Designing a minibinder against a bacterial putative restriction endonuclease domain

This site asks a small protein to satisfy several kinds of chemistry at once: an aromatic-rich segment near the target's N-terminus, a strand with backbone groups available for hydrogen bonding, and a helix mixing charged and nonpolar side chains. The target was a bacterial protein containing a putative restriction endonuclease domain, and the binder was a 69-residue helical design.

Target sequence: MKPAFFPNYTVKDYEIWEGDWELIGGFPVAMSPAPVISHQYVNGAFFRHLDEQLENCAKCHPLQESDWRIYDDTVVRPDTVVVCYKPDKFLTKRPELIIEVLSPSTARLDETTKLELYQTEGVPYYILVDPTKLIAKVYQLKDGRYIKVNDFIDGQCPIELSDCAFELDFGLVFDRVRKALD

Starting binder: SSNEEQKQKMIALLQRLREIDENMDPEDYEAMKEEGEMSVILPGSDGEKFPLRSIEDVDRAIEIVRAAQ

Modelled complex:
């Protein structure tokens, strides 16, 4: 009978891995490498909208699929973020807004573990998007806890970041998606 | 962390995933089984991925972790 080795990996281990990995409390979690077209298109549509809305913002800008190194044993790669600082090669400080576009392989973590992690790290806005139903759940941090603002199938949600404010137009984004995939 | 601490962290993560899967809408659960490629590394696997495509997979993973010394 040989001794068991329990995974306790760090960012330094993560740096040399190939493939789509996240590191959660020292445990590697691998996701499907084959994203479907609806996920890719929806994520891109949100990025474009954010980039347009933040055009005149001095300090805030969107990024896609960037590693956020939260702890020595925790690295996530959100689909889209808005940061209000000048990042280096990787994110080491919190984003002010995170969008995760749900997939069968990621939904478990996005809706539970990541929601709690982002709440603890103080991310002001967390948005979960169902790319099939075209509905977005918006969470806003209030007194250290996420409060669900609303479910959006259209319409606008005001977003107030540390340096900028804008309207996130779910109607515009989802209309673009429907036209492309209809 | 000690081996026992990491063992308990792994069990807690897996138990949480099991709870999610048990409460999942049936359509979402079937999509996960067909398309969900979430994998973990279990003790004694020599770094090999263990896919978690179903409640049965999660239950098997919990058994492996609990049996590890």
């Amino acid at each position: 009978m040989k001794p068991a080795f329990f995974p306790n990996y760090t960012v330094k281990d993560y740096e040399i891995w190939e493939g789509d990995w996240e590191l959660i409390g020292g445990f590697p979690v691998a996701m499907s490498p084959a994203p479907v077209i609806s996920h890719q298109y929806v994520n891109g549509a949100f990025f474009r909208h954010l980039d347009e809305q933040l055009e005149n913002c001095a300090k805030c800008h969107p990024l896609q699929e960037s590693d956020w190194r939260i702890y020595d044993d925790t690295v996530v790669r959100p689909d889209t973020v808005v940061v209000c600082y000048k990042p280096d090669k990787f994110l080491t400080k919190r984003p002010e807004l995170i969008i995760e576009v749900l997939s069968p392989s990621t939904a478990r973590l996005d809706e539970t573990t990541k929601l709690e992690l982002y709440q603890t790290e103080g991310v002001p806005y967390y948005i979960l998007v169902d790319p099939t139903k075209l509905i977005a759940k918006v969470y806003q941090l209030k007194d250290g806890r996420y409060i669900k603002v609303n479910d959006f199938i259209d319409g606008q949600c005001p977003i107030e970041l540390s340096d900028c404010a804008f309207e996130l137009d779910f109607g515009l984004v989802f209309d673009r998606v429907r036209k492309a995939l209809d | 962390s000690s081996n026992e601490e990491q063992k308990q962290k792994m069990i807690a993560l897996l138990q949480r995933l099991r709870e999610i899967d048990e409460n999942m809408d049936p359509e979402d659960y079937e999509a996960m089984k067909e398309e969900g490629e979430m994998s973990v590394i279990l003790p004694g696997s020599d770094g090999e991925k263990f896919p978690l495509r179903s409640i049965e997979d999660v239950d098997r993973a919990i058994e492996i972790v609990r049996a590890a010394q």

All structures and effects described here were computed, and none was tested experimentally.

1. The first variant combined Q6R and A31E. In the binder's first helix, Q6 lay against target F6 and N8 and hydrogen-bonded to the P7 backbone; in its second, A31 touched target P104. The variant was predicted to bind more strongly than the starting design, and both substitutions were kept. R6 now hydrogen-bonded to target N8, E31 stayed on P104, and binder I41 gained a backbone hydrogen bond with target P28. Closer pairing with the strand may have helped, but neither substitution can be credited alone.

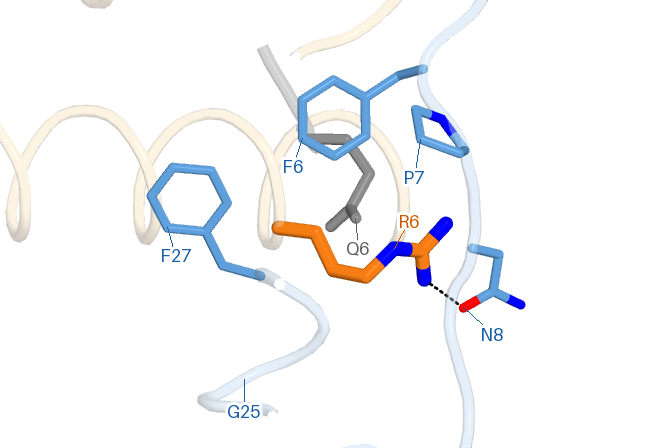
Q6R near target F6, P7, N8, G25 and F27, with the old side chain gray, the new one orange and target residues blue. Dashes in these pictures mark polar contacts in a single prediction; some don't hold up in repeat predictions, and the text doesn't count them.

2. E37K and L42M altered the binder's long loop, where E37 shared a backbone hydrogen bond with target S32 and L42 rested on target F27. Relative to the best design so far, the pair was predicted to strongly disfavor complex formation, and it was dropped. The binder could no longer be placed reliably, so no contacts were available to explain the loss.

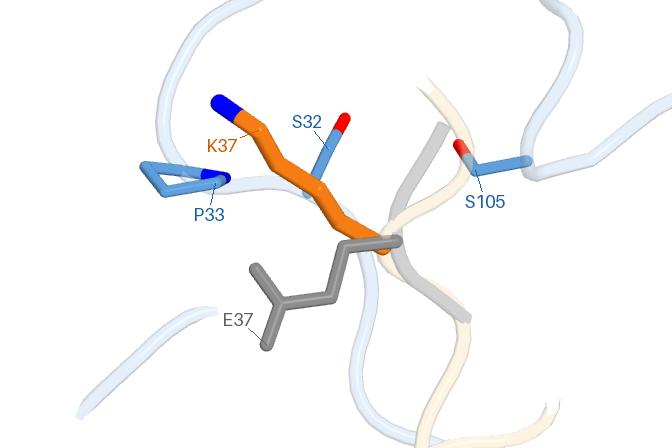
E37K with target S32, P33 and S105.

3. N3I and Q69F changed the binder's two ends. N3 only grazed target F6, while Q69 touched target P3 and made a backbone hydrogen bond with A4. The prediction was a regression, and the pair was discarded. I3 remained marginal, and F69 moved onto target F6, giving up the hydrogen bond. The aromatic contact may have been poor compensation for that anchor.

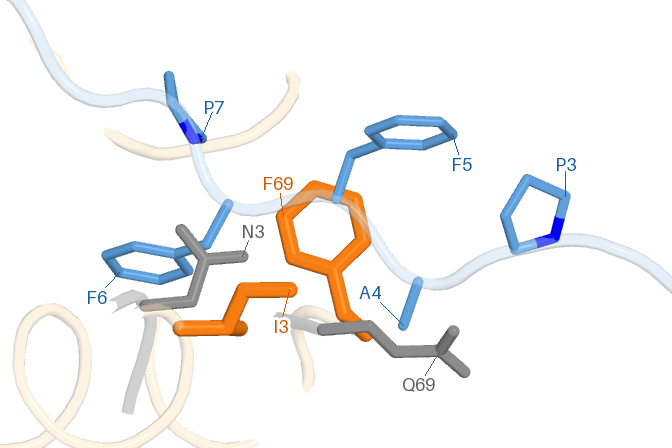
Q69F and N3I beside target residues P3 to P7.

4. R16K came next, in the first helix, where R16 touched target T112 and formed a salt bridge with E116. Set against the best design so far, this variant was a stronger predicted binder, and it was carried forward. K16 kept the salt bridge without the T112 contact. Lysine evidently supplied the charge adequately, though the contacts did not show why it was preferred.

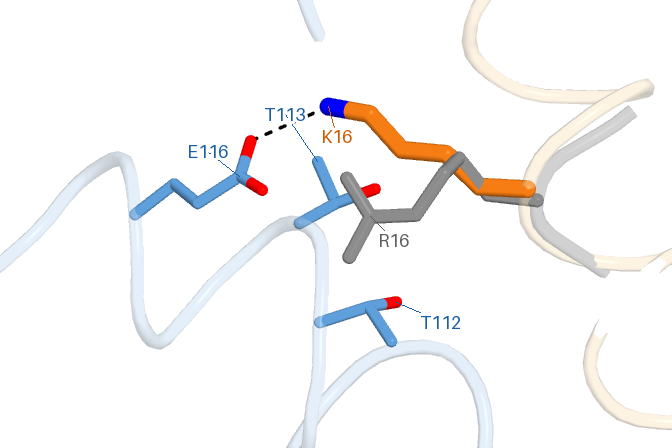
R16K with target T112, T113 and E116.

5. E31L and I41V were tried together. E31 touched target P104; loop residue I41 lay against target Y9, W21 and P28, bonding to the P28 backbone. Modelled binding was essentially unaltered, and the pair was not adopted. Both new residues kept those contacts, suggesting some latitude: valine, like isoleucine, is nonpolar and beta-branched, and suits an extended chain.

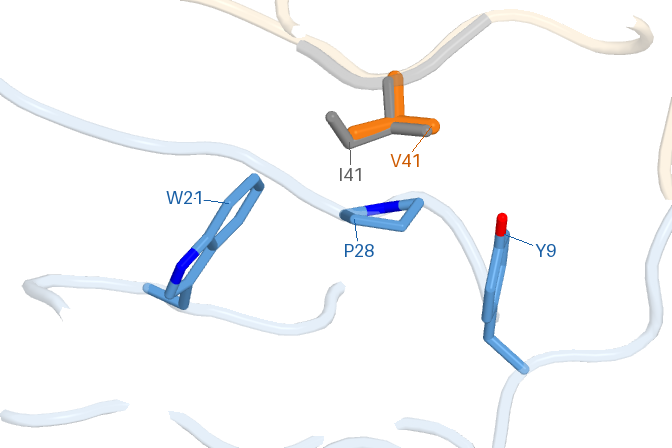
I41V with target Y9, W21 and P28.

6. K7Y and S39M replaced a first-helix lysine lying on target F6 and a loop serine paired with the target A30 backbone. The variant was predicted to perform worse and was set aside. M39 kept the pairing and added side-chain contact with A30, but Y7 found no stable partner, and binder V65 and A68 also left target F6. Loosening around that ring probably outweighed the gain.

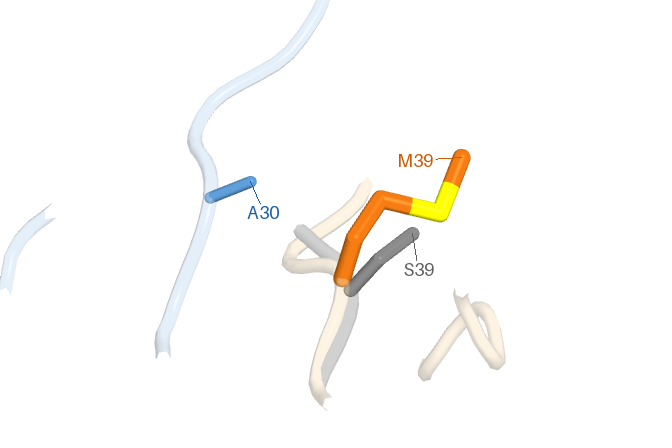
S39M beside target A30.

7. V40L enlarged a loop residue that rested on target F27. It seemed from the prediction that this variant bound less strongly, so valine stayed. L40 contacted target V29 instead, and binder L13 and L14 lost F27 too. The longer side chain apparently upset the shared packing around that ring.

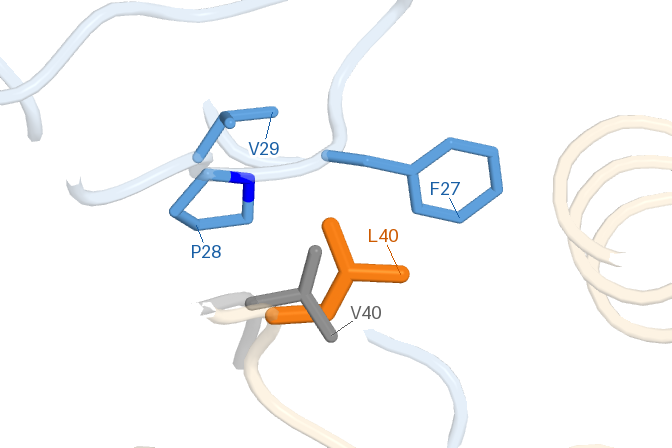
V40L with target F27, P28 and V29.

8. L13F and I20G both fell in the first helix, where L13 touched target F27 and L109, and I20 touched target R108 and T112. Relative to the best design so far, they were predicted to strongly favor complex formation, and both were retained. F13 settled against target I24, F27 and V29, while G20 made almost no contact. Binder N3 gained a hydrogen bond to the target F6 backbone, and R6 to those of P7 and G25. The ring plausibly filled the nonpolar patch while glycine let the helix reseat, but their contributions were not separated.

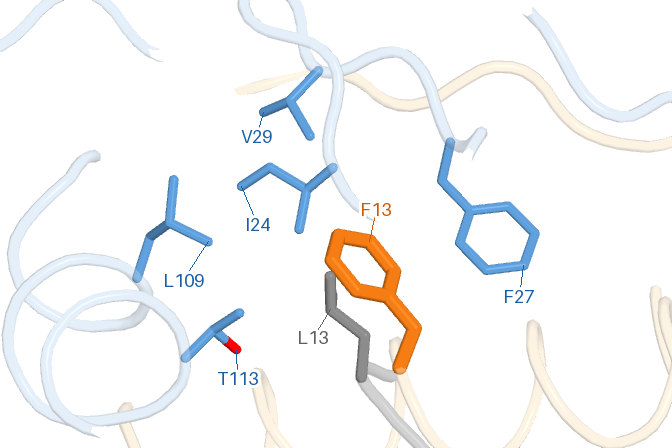
L13F with target I24, F27, V29, L109 and T113.

9. L17E and G20M faced the target helix, with L17 against R108 and L109 and G20 scarcely reaching R108 and T112. The predicted result was a large regression, and neither was kept. E17 hydrogen-bonded to target T112 and T113, and M20 touched R108, E111 and T112, but binder F13 abandoned target I24, F27 and V29. The added contacts probably came at the cost of a better-placed ring.

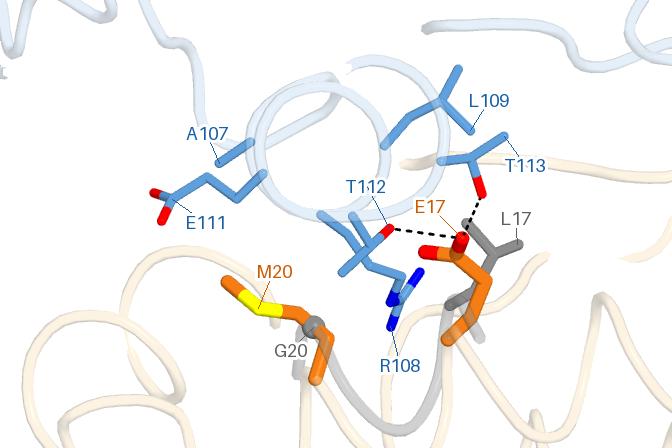
L17E and G20M with target R108, L109, E111, T112 and T113.

10. N3V and V65W flanked target F6: N3 bonded to its backbone, and V65, in the third helix, touched the residue. This variant was a much weaker predicted binder than the best design so far and was rejected. V3 traded the hydrogen bond for nonpolar contact. W65 reached target F6 and F27, while binder M10 lost F6 and F13 lost F27, suggesting that the indole crowded them out.

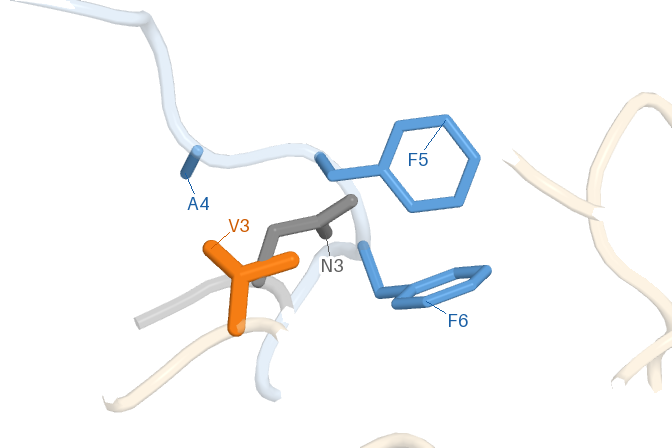
N3V with target A4, F5 and F6.

11. M10Q and D21A changed the first helix, where M10 spanned target F6 and F27 and D21 formed a salt bridge with target R108. Computed binding was greatly impaired, and the pair was dropped. Q10 touched only F27, A21 hardly reached R108, and binder N3 and R6 lost hydrogen bonds. Either a polar amide between the rings or the missing charge could have been responsible.

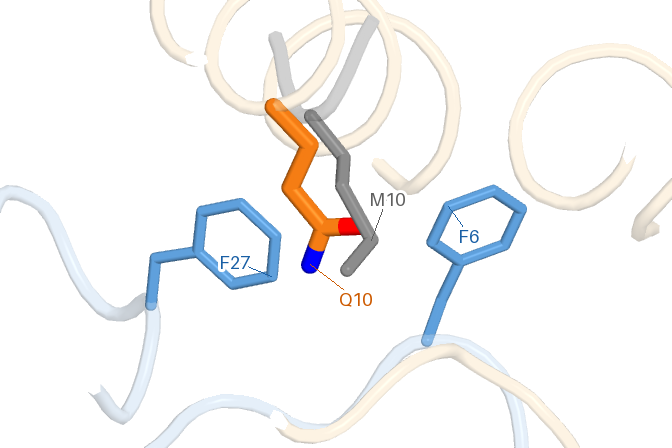
M10Q with target F6 and F27.

12. G36A added a methyl group at the start of the long loop, where glycine just brushed target P104 and S105. The variant was predicted to perform worse, so glycine remained. A36 made little contact, yet binder N3, M10 and V65 lost their interactions with target F6. Restricting the loop's backbone may have shifted the whole binder.

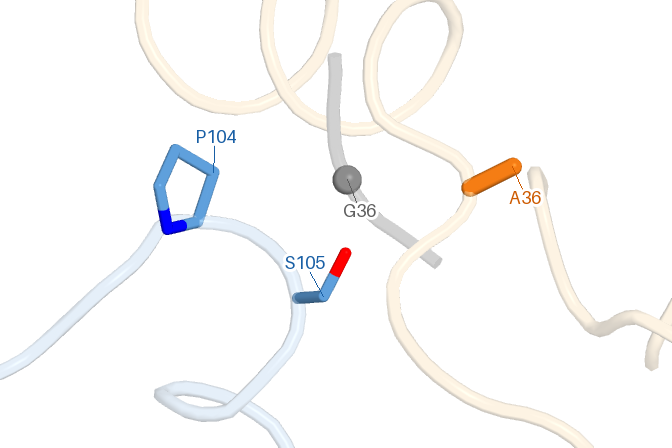
G36A near target P104 and S105.

13. R6Q was paired with D21A. R6 hydrogen-bonded to target P7, N8 and G25, and D21 was salt-bridged to target R108. The variant appeared in the model to bind far less strongly and was discarded. Q6 kept the bonds to P7 and N8 but not G25, and A21 touched R108 without any charge pairing. A second large loss involving D21A pointed to the salt bridge, although that substitution was never tested alone.

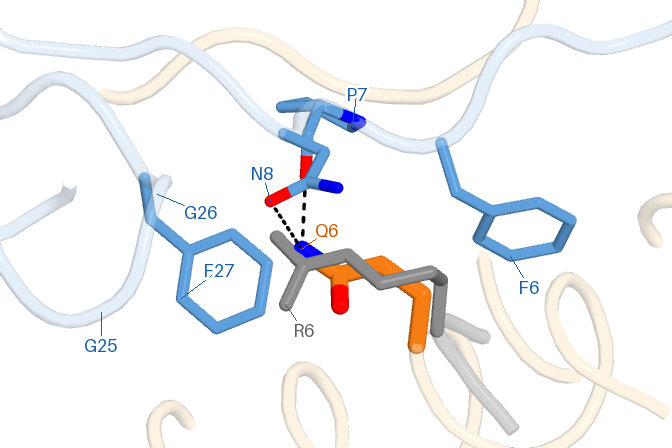
R6Q with target F6, P7, N8, G25, G26 and F27.

14. F13Y added a hydroxyl to the ring that sat against target I24, F27 and V29. Relative to the best design so far, it was predicted to strongly disfavor complex formation, and phenylalanine stayed. Y13 retained only F27. The patch probably offered the hydroxyl neither room nor a partner.

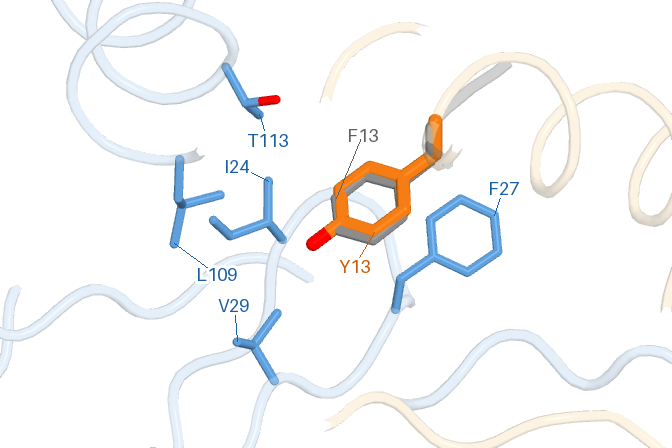
F13Y with target I24, F27, V29, L109 and T113.

15. K7R and L52Q replaced the lysine on target F6 and a loop leucine whose backbone hydrogen-bonded to target R108. The prediction was a large regression, and the pair was not kept. R7 still touched F6, but Q52 lost the hydrogen bond, and binder F13 lost target V29. Leucine may have held the loop in position, though an effect of R7 could not be excluded.

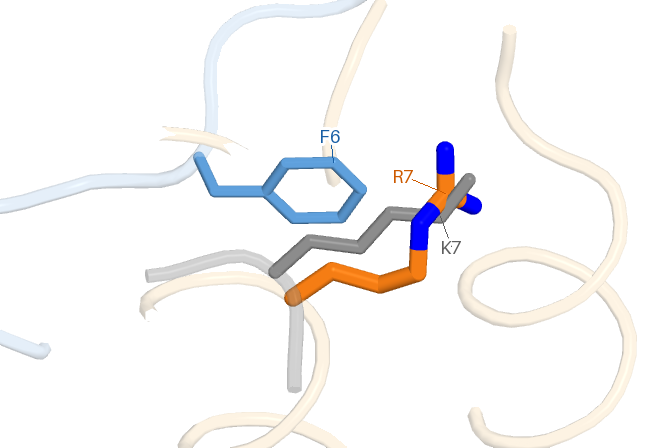
K7R beside target F6.

The best design overall was variant 8, carrying Q6R, L13F, R16K, I20G and A31E. It was predicted to bind far better than the starting design, with a confidently modelled interface.

Final binder: SSNEERKQKMIAFLQKLREGDENMDPEDYEEMKEEGEMSVILPGSDGEKFPLRSIEDVDRAIEIVRAAQ

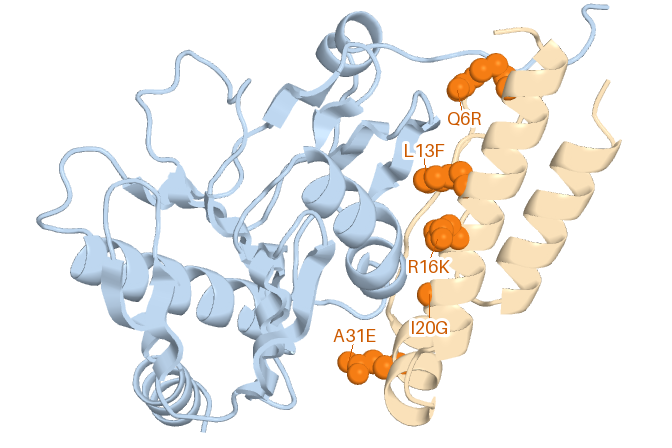
The final complex, with the target pale blue, the binder pale orange and side chains that differ from the start as orange spheres.

For this target, the predictions favor a binder whose first helix carries phenylalanine at 13 against target I24, F27 and V29, methionine at 10 between target F6 and F27, and leucine at 17 on target L109, with little bulk at 20. Around this core, they favor binder N3 and R6 as hydrogen-bonding partners for the target backbone, K16 opposite target E116, and D21 opposite target R108, although most of these preferences rest on paired substitutions. In the loop, they favor backbone pairing of binder 37 and 39 with target S32 and A30, glycine at 36, valine at 40, a beta-branched nonpolar residue at 41 and leucine at 52. They argue against a hydroxyl on the ring at 13 and extra bulk at 36 or 40, and less certainly against bulk at 65 or polar residues at 10 and 17. Additional contacts were generally not favored when they displaced the packing on target F6 and F27.